Side-chain substitutions in a nanobody modelled against a DUF4258 domain-containing protein

The starting design is a 124-residue nanobody (VHH) that sits against the strands of a DUF4258 domain-containing protein from a Verrucomicrobiota bacterium, with its CDR3 reaching a neighbouring helix. All structures and binding effects described here are computed, not measured. Residues are numbered sequentially along each chain, rather than by an antibody scheme.

Target sequence: MKPVYFSHHVAQRMIERGTNRQELERAIRHGRQVPAKAGKVAFRLNLRFEQIWKGKYYGTKQVMAVVSEKADRFVVVTALTFYF

Starting design: QVQLVESGGGSVQAGGSLRLSCAASGSTSSIDIMAWFRQAPGKGREGVAVINDGGLYADAVKGRFTISQDNAKNTLYLQMNSLKPEDTAMYYCAAIDLDRVGDGGDFEDYVSYWGQGTQVTVSS

Co-folded model of the target and the binder:
Amino acid sequence: MKPVYFSHHVAQRMIERGTNRQELERAIRHGRQVPAKAGKVAFRLNLRFEQIWKGKYYGTKQVMAVVSEKADRFVVVTALTFYF
Amino acid sequence: QVQLVESGGGSVQAGGSLRLSCAASGSTSSIDIMAWFRQAPGKGREGVAVINDGGLYADAVKGRFTISQDNAKNTLYLQMNSLKPEDTAMYYCAAIDLDRVGDGGDFEDYVSYWGQGTQVTVSS
């Protein structure tokens, strides 16, 4: 199982977007893989949320990890959240 | 440079249907994700649907709206059925280039390119 690496910059974006290492790793290992540009891959996972985020109720949170896959590790290059 | 042009808006009675289209042109290979947003009078712009294998939809439109894409023509669609007065808004096509996503934390902040918008008005 390849280890997952996060830069400090990506870690800051994770906090701002309401996600964390555990959710993004879960997307990478168990989520749905889709292609991305320039030799990257994206992994996404829908999570039941059913909570308030920034003053509005949402039923679902989708987390997306955009990664560069190396022979011995995943490197997360960006992370996104979608609240629906 | 990507240009997005919406069409298909208009006025319809409650219970009716409309189909919005968004034509993408220019450097369309840079687009990773497409979505529809809307902005009702006096409100903020909100995400309506984002394209993926099953589509992800705002609770208010689930079961009524369907997002789809014509890969050969670089066209995004929003089929809107069972329209309600609450769906009245300016509808915007949005495209996300994952290499250009900035620092913001909201869905709107991820958007790289916006269309001009198309008005949908649903009367009772």

The binder's Ile33, Val50, Leu56, Leu98, Val101, Phe107 and Tyr110 cover a largely nonpolar surface formed by target Met64, Val66, Leu80, Phe82 and Phe84. Around it, acidic binder residues meet basic target residues: Asp32, Asp97 and Asp99 gather at Lys37, while Asp53 pairs with Arg32, Asp103 with Arg13, Asp106 with Lys54 and Glu46 with Lys56. Each variant is made from, and compared with, the best design so far, called the incumbent.

(1) D53Y+L56H is predicted to destabilize the complex. In CDR2, Tyr53 gives up the salt bridge to target Arg32, instead touching Val34 and forming a backbone hydrogen bond with Arg44. His56 stays against target Phe84 but replaces leucine's packing against Gln62 with a hydrogen bond. The lost charge pair or the more polar residue at 56 could be responsible.

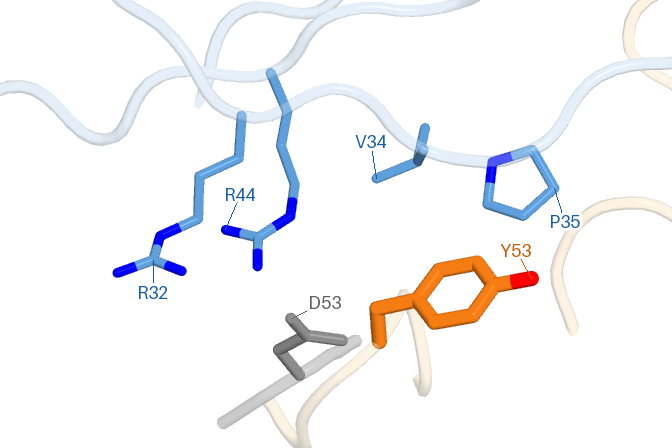
D53Y is shown near target Arg32, Val34 and Arg44, with the old side chain gray, the new one orange and target residues blue, as in all close-ups. Throughout, dashed lines are the polar contacts of just the one model drawn; the discussion ignores those that don't recur across predictions.

(2) With D97Y+L98M, predicted binding goes down sharply. In the incumbent's CDR3, Asp97 forms a salt bridge with target Lys37 and Leu98 rests against target Val66. Tyrosine removes the charge and adds bulk, while methionine is longer and more flexible than leucine. The variant cannot be placed reliably on the target, so its contacts are unknown.

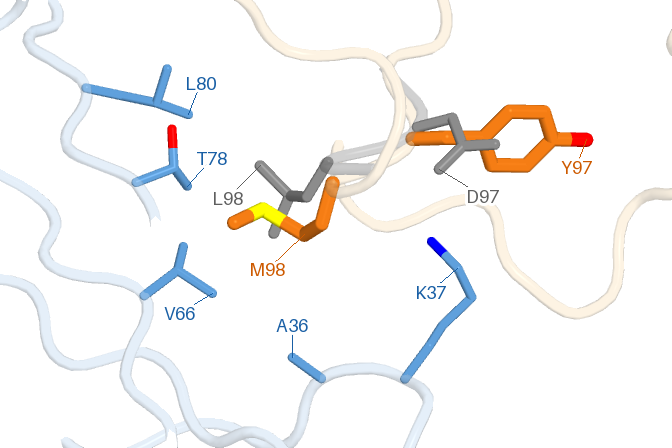
D97Y+L98M is laid onto the earlier design's pose, near target Lys37, Val66 and Leu80.

(3) If the binder takes on D106E, its engagement with the target will likely be preserved. Glutamate keeps this CDR3 position's salt bridge to target Lys54, whose flexible side chain can presumably accommodate a longer partner. The incumbent retains Asp106.

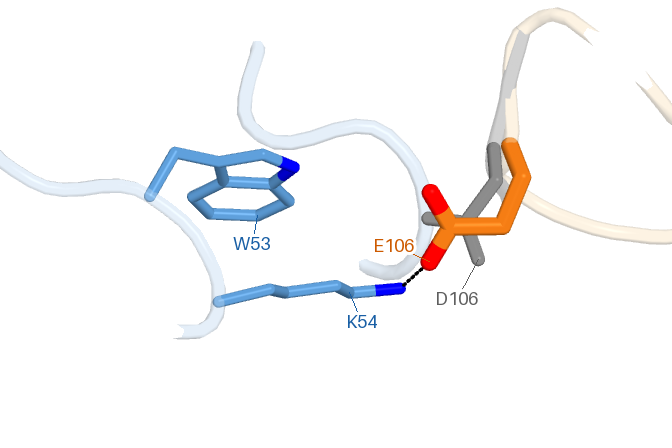
D106E is shown beside target Trp53 and Lys54.

(4) F107H+Y110D pushes predicted binding steeply downward. In the incumbent's CDR3, Phe107 lies against target Phe82 and Phe84, while Tyr110 contacts Arg17, Leu80 and Phe82 and hydrogen-bonds to Thr81. No dependable arrangement emerges for the variant. Replacing both rings with smaller, more polar groups probably strips away much of the nonpolar contact, although their shares cannot be separated.

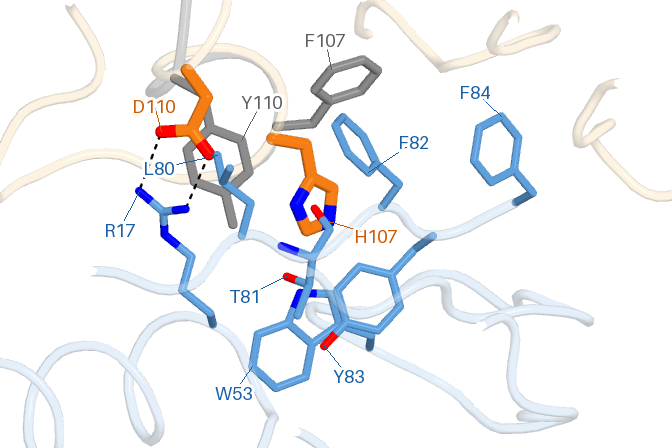
F107H+Y110D is shown with target Arg17, Leu80, Thr81, Phe82 and Phe84.

(5) V50L renders the modelled binder stickier toward the target. Valine at this CDR2 position reaches only target Phe84, whereas leucine, one carbon larger, also reaches Phe82. It plausibly fills space beside the aromatic pair without burying a polar group. V50L is carried forward.

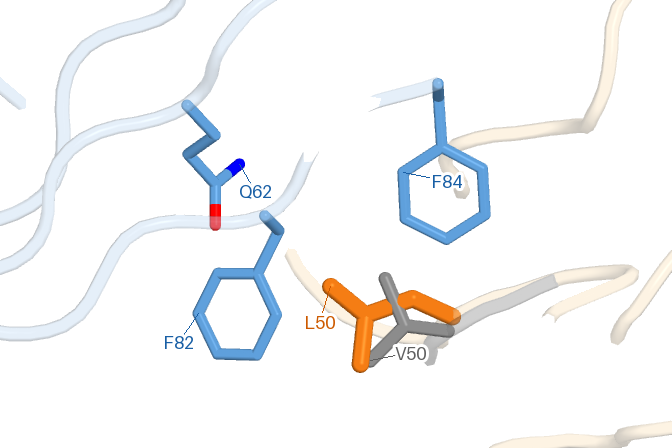
V50L is shown with target Gln62, Phe82 and Phe84.

(6) The S30R+Y110F variant is predicted to bind about as strongly as the incumbent. Arg30 in CDR1 keeps the backbone hydrogen bond to target Lys37. Phe110 loses the hydrogen bonds to target Thr81 but still lies against Arg17, Leu80 and Phe82, suggesting that the ring matters more than its hydroxyl. Neither substitution is kept.

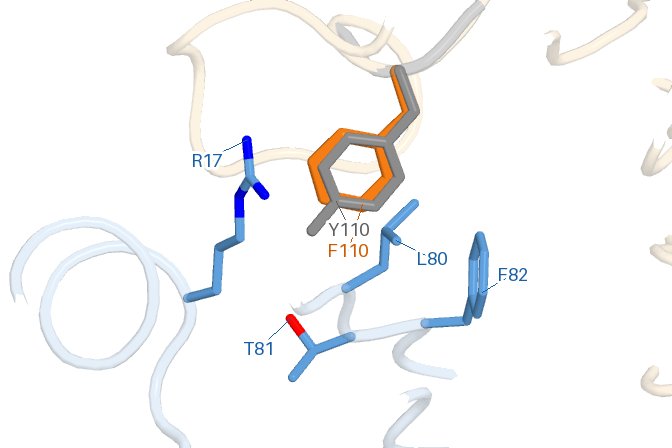
Y110F is shown with target Arg17, Leu80, Thr81 and Phe82.

(7) G55P+V111I stabilizes the modelled complex. Neither position, in CDR2 and CDR3 respectively, holds a consistent contact with the target before or after. Binder Ile33 and Ile96 now meet target Phe82, but they also do so in variant 6 without benefit, so the contacts do not explain the gain. Proline may stiffen its loop, though its effect is not isolated. Both substitutions join the incumbent.

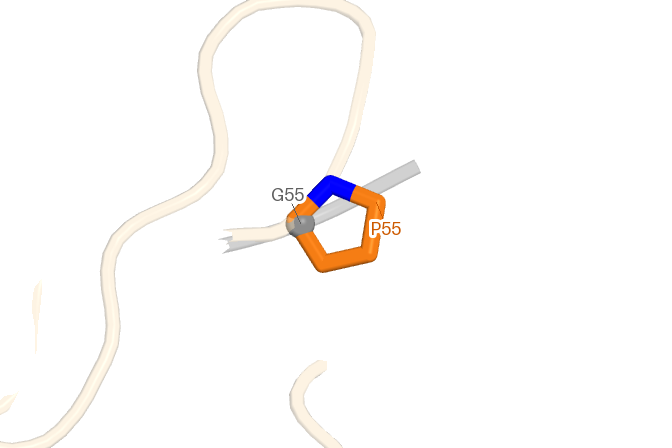
G55P is shown with no target residue close enough to be drawn.

(8) For G54E, predicted binding goes down. Gly54 in CDR2 only grazes target Arg44, whereas glutamate forms a salt bridge with it, as does the adjacent binder Asp53. However, packing is lost between binder Ile33 and target Phe82, Asp53 and Val34, and Asp99 and Lys37. The new charge pairing appears not to repay the disturbance elsewhere.

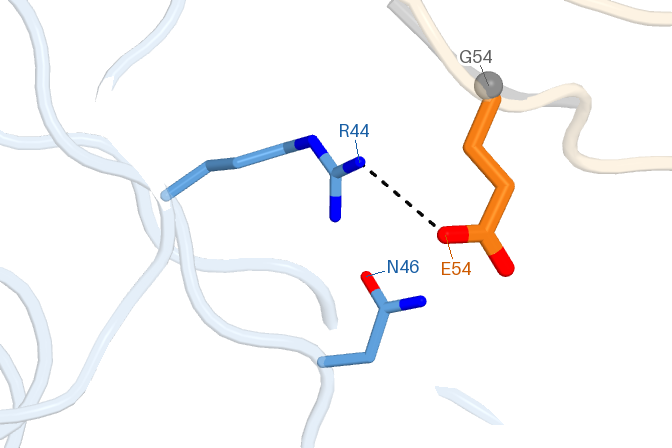
G54E is shown beside target Arg44 and Asn46.

(9) If the binder takes on D59S+G105V, its engagement will likely be enhanced. Asp59 in CDR2 is only marginally in touch with the target, and serine makes no lasting contact. In CDR3, valine turns glycine's glancing approach into packing against Glu16 and Arg17 of the target helix, whose side chains offer nonpolar stems. That is the more visible explanation, though removing the acid may also help. Both are carried forward.

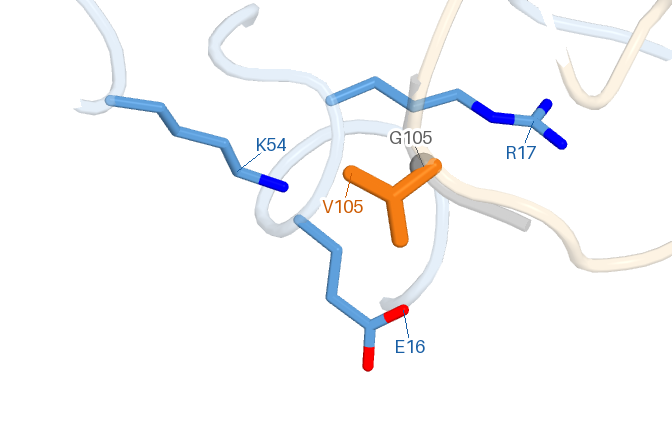
G105V is shown with target Glu16, Arg17 and Lys54.

(10) L56Y+G102Q drives computed binding far downward. Tyr56 stays against target Phe84 and hydrogen-bonds to Arg44, Asn46 and Gln62. Gln102 in CDR3 keeps the backbone bond to target Arg17 and adds one to Arg13, while binder Asp103 loses its packing against Arg13. The added bonds may fail to offset crowding or the cost of removing water from polar groups.

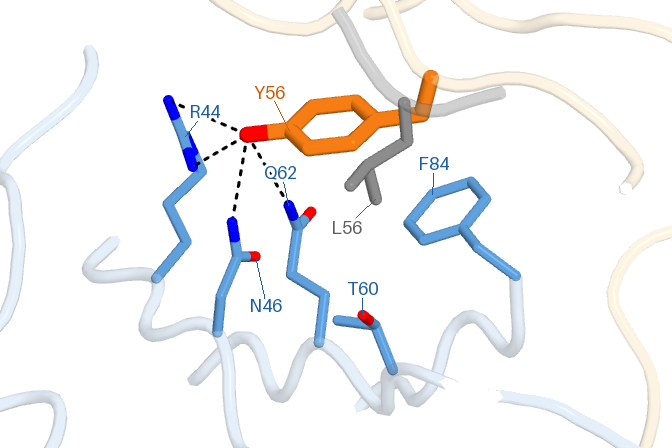
L56Y is shown with target Arg44, Asn46, Gln62 and Phe84.

(11) Y57L leaves the modelled binder about as sticky as before. Both side chains merely brush target Phe84, so this CDR2 position seems peripheral to the interface. Tyr57 stays.

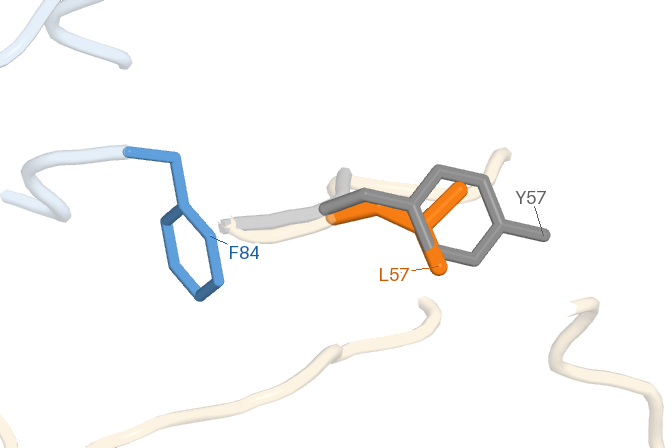
Y57L is shown near target Phe84.

(12) The L56P+D97E variant is predicted to bind much less strongly than the incumbent. Pro56 still touches target Gln62 and Phe84, but Glu97 fails to keep the salt bridge to Lys37. Binder Asp32 also loses its salt bridge to that lysine as the CDR1 contacts rearrange. Conserving charge may be insufficient at 97, although the proline could account for the loss.

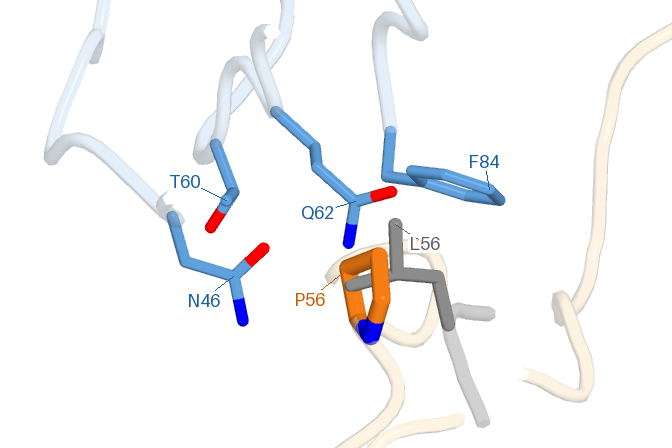
L56P is shown with target Asn46, Thr60, Gln62 and Phe84.

(13) S30G leaves the computed stability of the complex essentially unchanged. The hydrogen bond to target Lys37 uses the binder's backbone and survives with glycine, as it does with arginine. The side chain therefore seems dispensable, and the incumbent keeps Ser30.

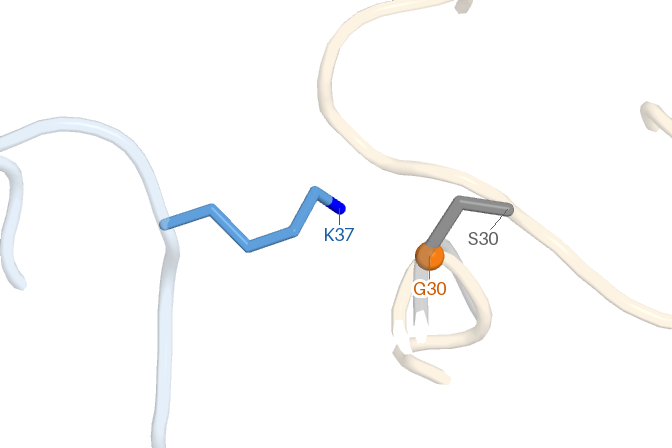
S30G is shown beside target Lys37.

(14) With D103G+F107Y, predicted binding falls sharply. The incumbent's Asp103 hydrogen-bonds to target His9 and lies against Arg13, whereas glycine offers only a backbone bond to Arg13. Tyr107 keeps the contacts with target Phe82 and Phe84 but brings a hydroxyl to a nonpolar site. Either a loosened hold on the helix or a poorly accommodated hydroxyl could explain the result.

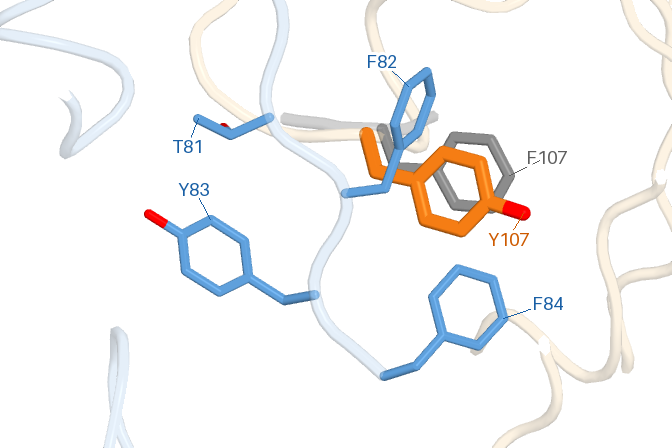
F107Y is shown with target Thr81, Phe82, Tyr83 and Phe84.

(15) If the binder takes on G102P+V105G, its engagement will likely be impaired. Pro102 preserves the backbone bond to target Arg17. Gly105 exchanges valine's packing against Glu16 and Arg17 for a backbone bond to the arginine, and binder Tyr110 loses a hydrogen bond to target Thr81. This agrees with a useful role for Val105, although proline may also strain the loop.

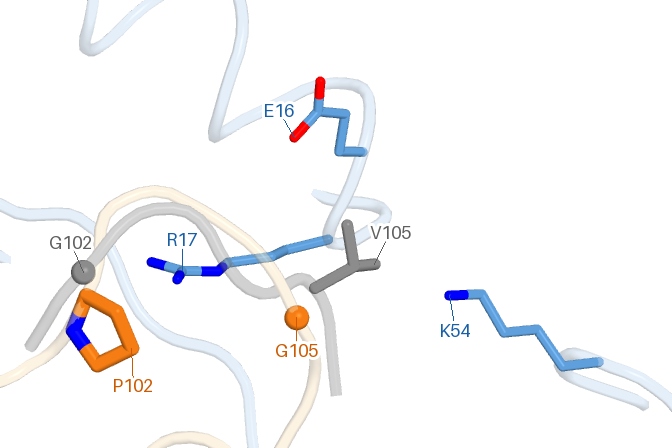
G102P+V105G is shown with target Glu16, Arg17 and Lys54.

(16) L50D+D103L pushes predicted binding far downward. Asp50 loses contact with target Phe82 and places a charge beside Phe84, where shedding water is probably costly. Leu103 loses the hydrogen bond to target His9 and only skims Arg13 and Arg17. Binder Asn52 also loses its bonds to target Arg44 and Gln62. Both substitutions appear chemically mismatched to their surroundings.

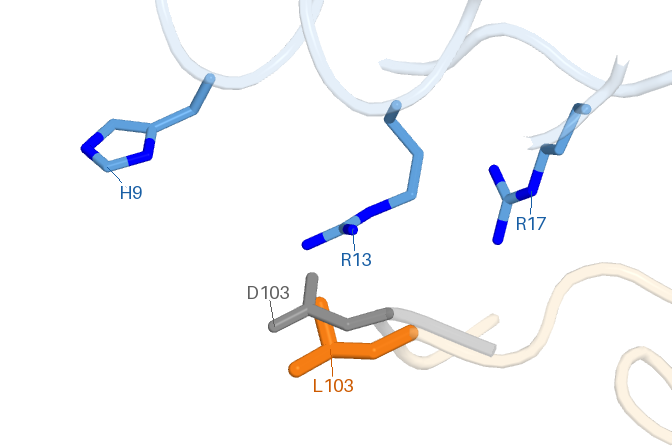
D103L is shown with target His9, Arg13 and Arg17.

(17) S30G+L56P renders the modelled binder much less sticky. Gly30 keeps its backbone bond to target Lys37 and is neutral alone in variant 13, which points to the proline. Pro56 touches target Phe84 but no longer Gln62. As in variant 12, binder Asp53 leaves target Val34 and binder Gly54 gains a backbone bond to target Asn46. A proline directly after Pro55 probably forces CDR2 into a less suitable shape.

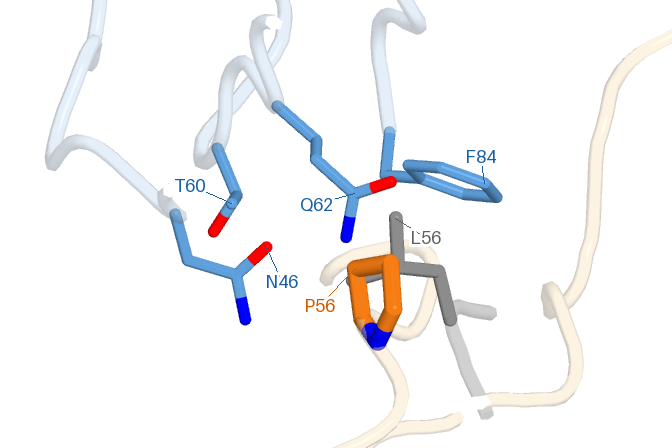
L56P is shown among target Asn46, Thr60, Gln62 and Phe84.

(18) The L56Q+L98I variant is predicted to bind less strongly than the incumbent. Gln56 stays against target Phe84 and hydrogen-bonds to Asn46, but leaves Gln62. Ile98 extends its contacts from target Met64 and Val66 to Thr78 and Leu80, while binder Phe107 loses touch with target Phe84. The wider reach may not offset weaker packing around Phe84, but neither substitution is tested alone.

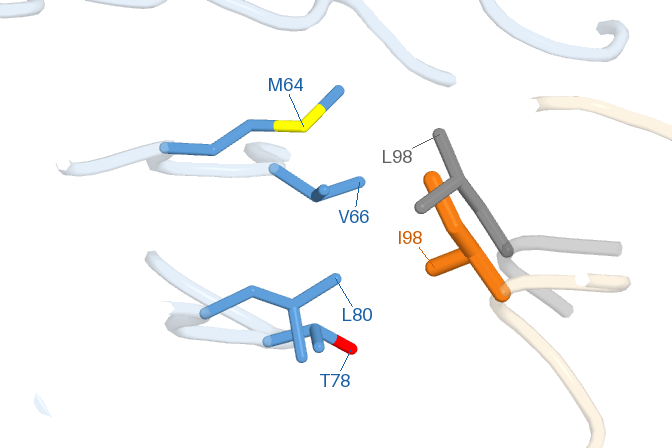
L98I is shown with target Met64, Val66, Thr78 and Leu80.

The best design overall is variant 9, which carries V50L+G55P+D59S+G105V+V111I. It is predicted to bind far better than the starting design, and its interface is modelled with confidence.

Final design: QVQLVESGGGSVQAGGSLRLSCAASGSTSSIDIMAWFRQAPGKGREGVALINDGPLYASAVKGRFTISQDNAKNTLYLQMNSLKPEDTAMYYCAAIDLDRVGDGVDFEDYISYWGQGTQVTVSS

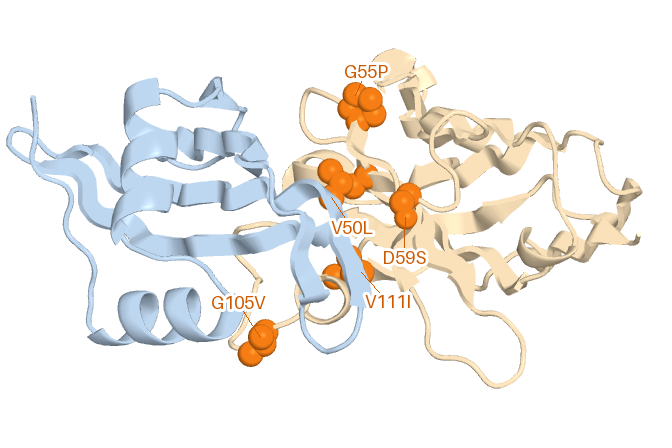
The whole final complex is shown with the target pale blue, the binder pale orange and the side chains that differ from the start as orange spheres.

The predictions favor a binder that covers the target's strands with nonpolar side chains, above all around Phe82 and Phe84. The best-supported choices are leucine at binder position 50 and leucine at 56, where every variant carrying a replacement fares worse. Phenylalanine at 107 and an aromatic ring at 110 complete this core, with Ile33, Ile96 and Leu98 alongside. Valine at 105 appears to suit the target helix. Pro55, Ser59 and Ile111 belong to favorable pairs, but their individual contributions are unresolved.

Around the core, the predictions favor keeping the binder's acids: Asp32, Asp97 and Asp99 at target Lys37, Asp53 at Arg32, Asp103 at His9 and Arg13, and either aspartate or glutamate at 106 for Lys54. The evidence for Asp53, Asp97 and Asp103 comes only from paired substitutions, and Asp32 and Asp99 are never varied. Binder positions 30 and 57 tolerate the changes tried. The predictions disfavor proline at 56 and glutamate at 54 and, less certainly, polar groups against the target's aromatic pair or replacement of Gly102. An added hydrogen bond or salt bridge is a poor guide to improvement when it comes at the expense of existing packing.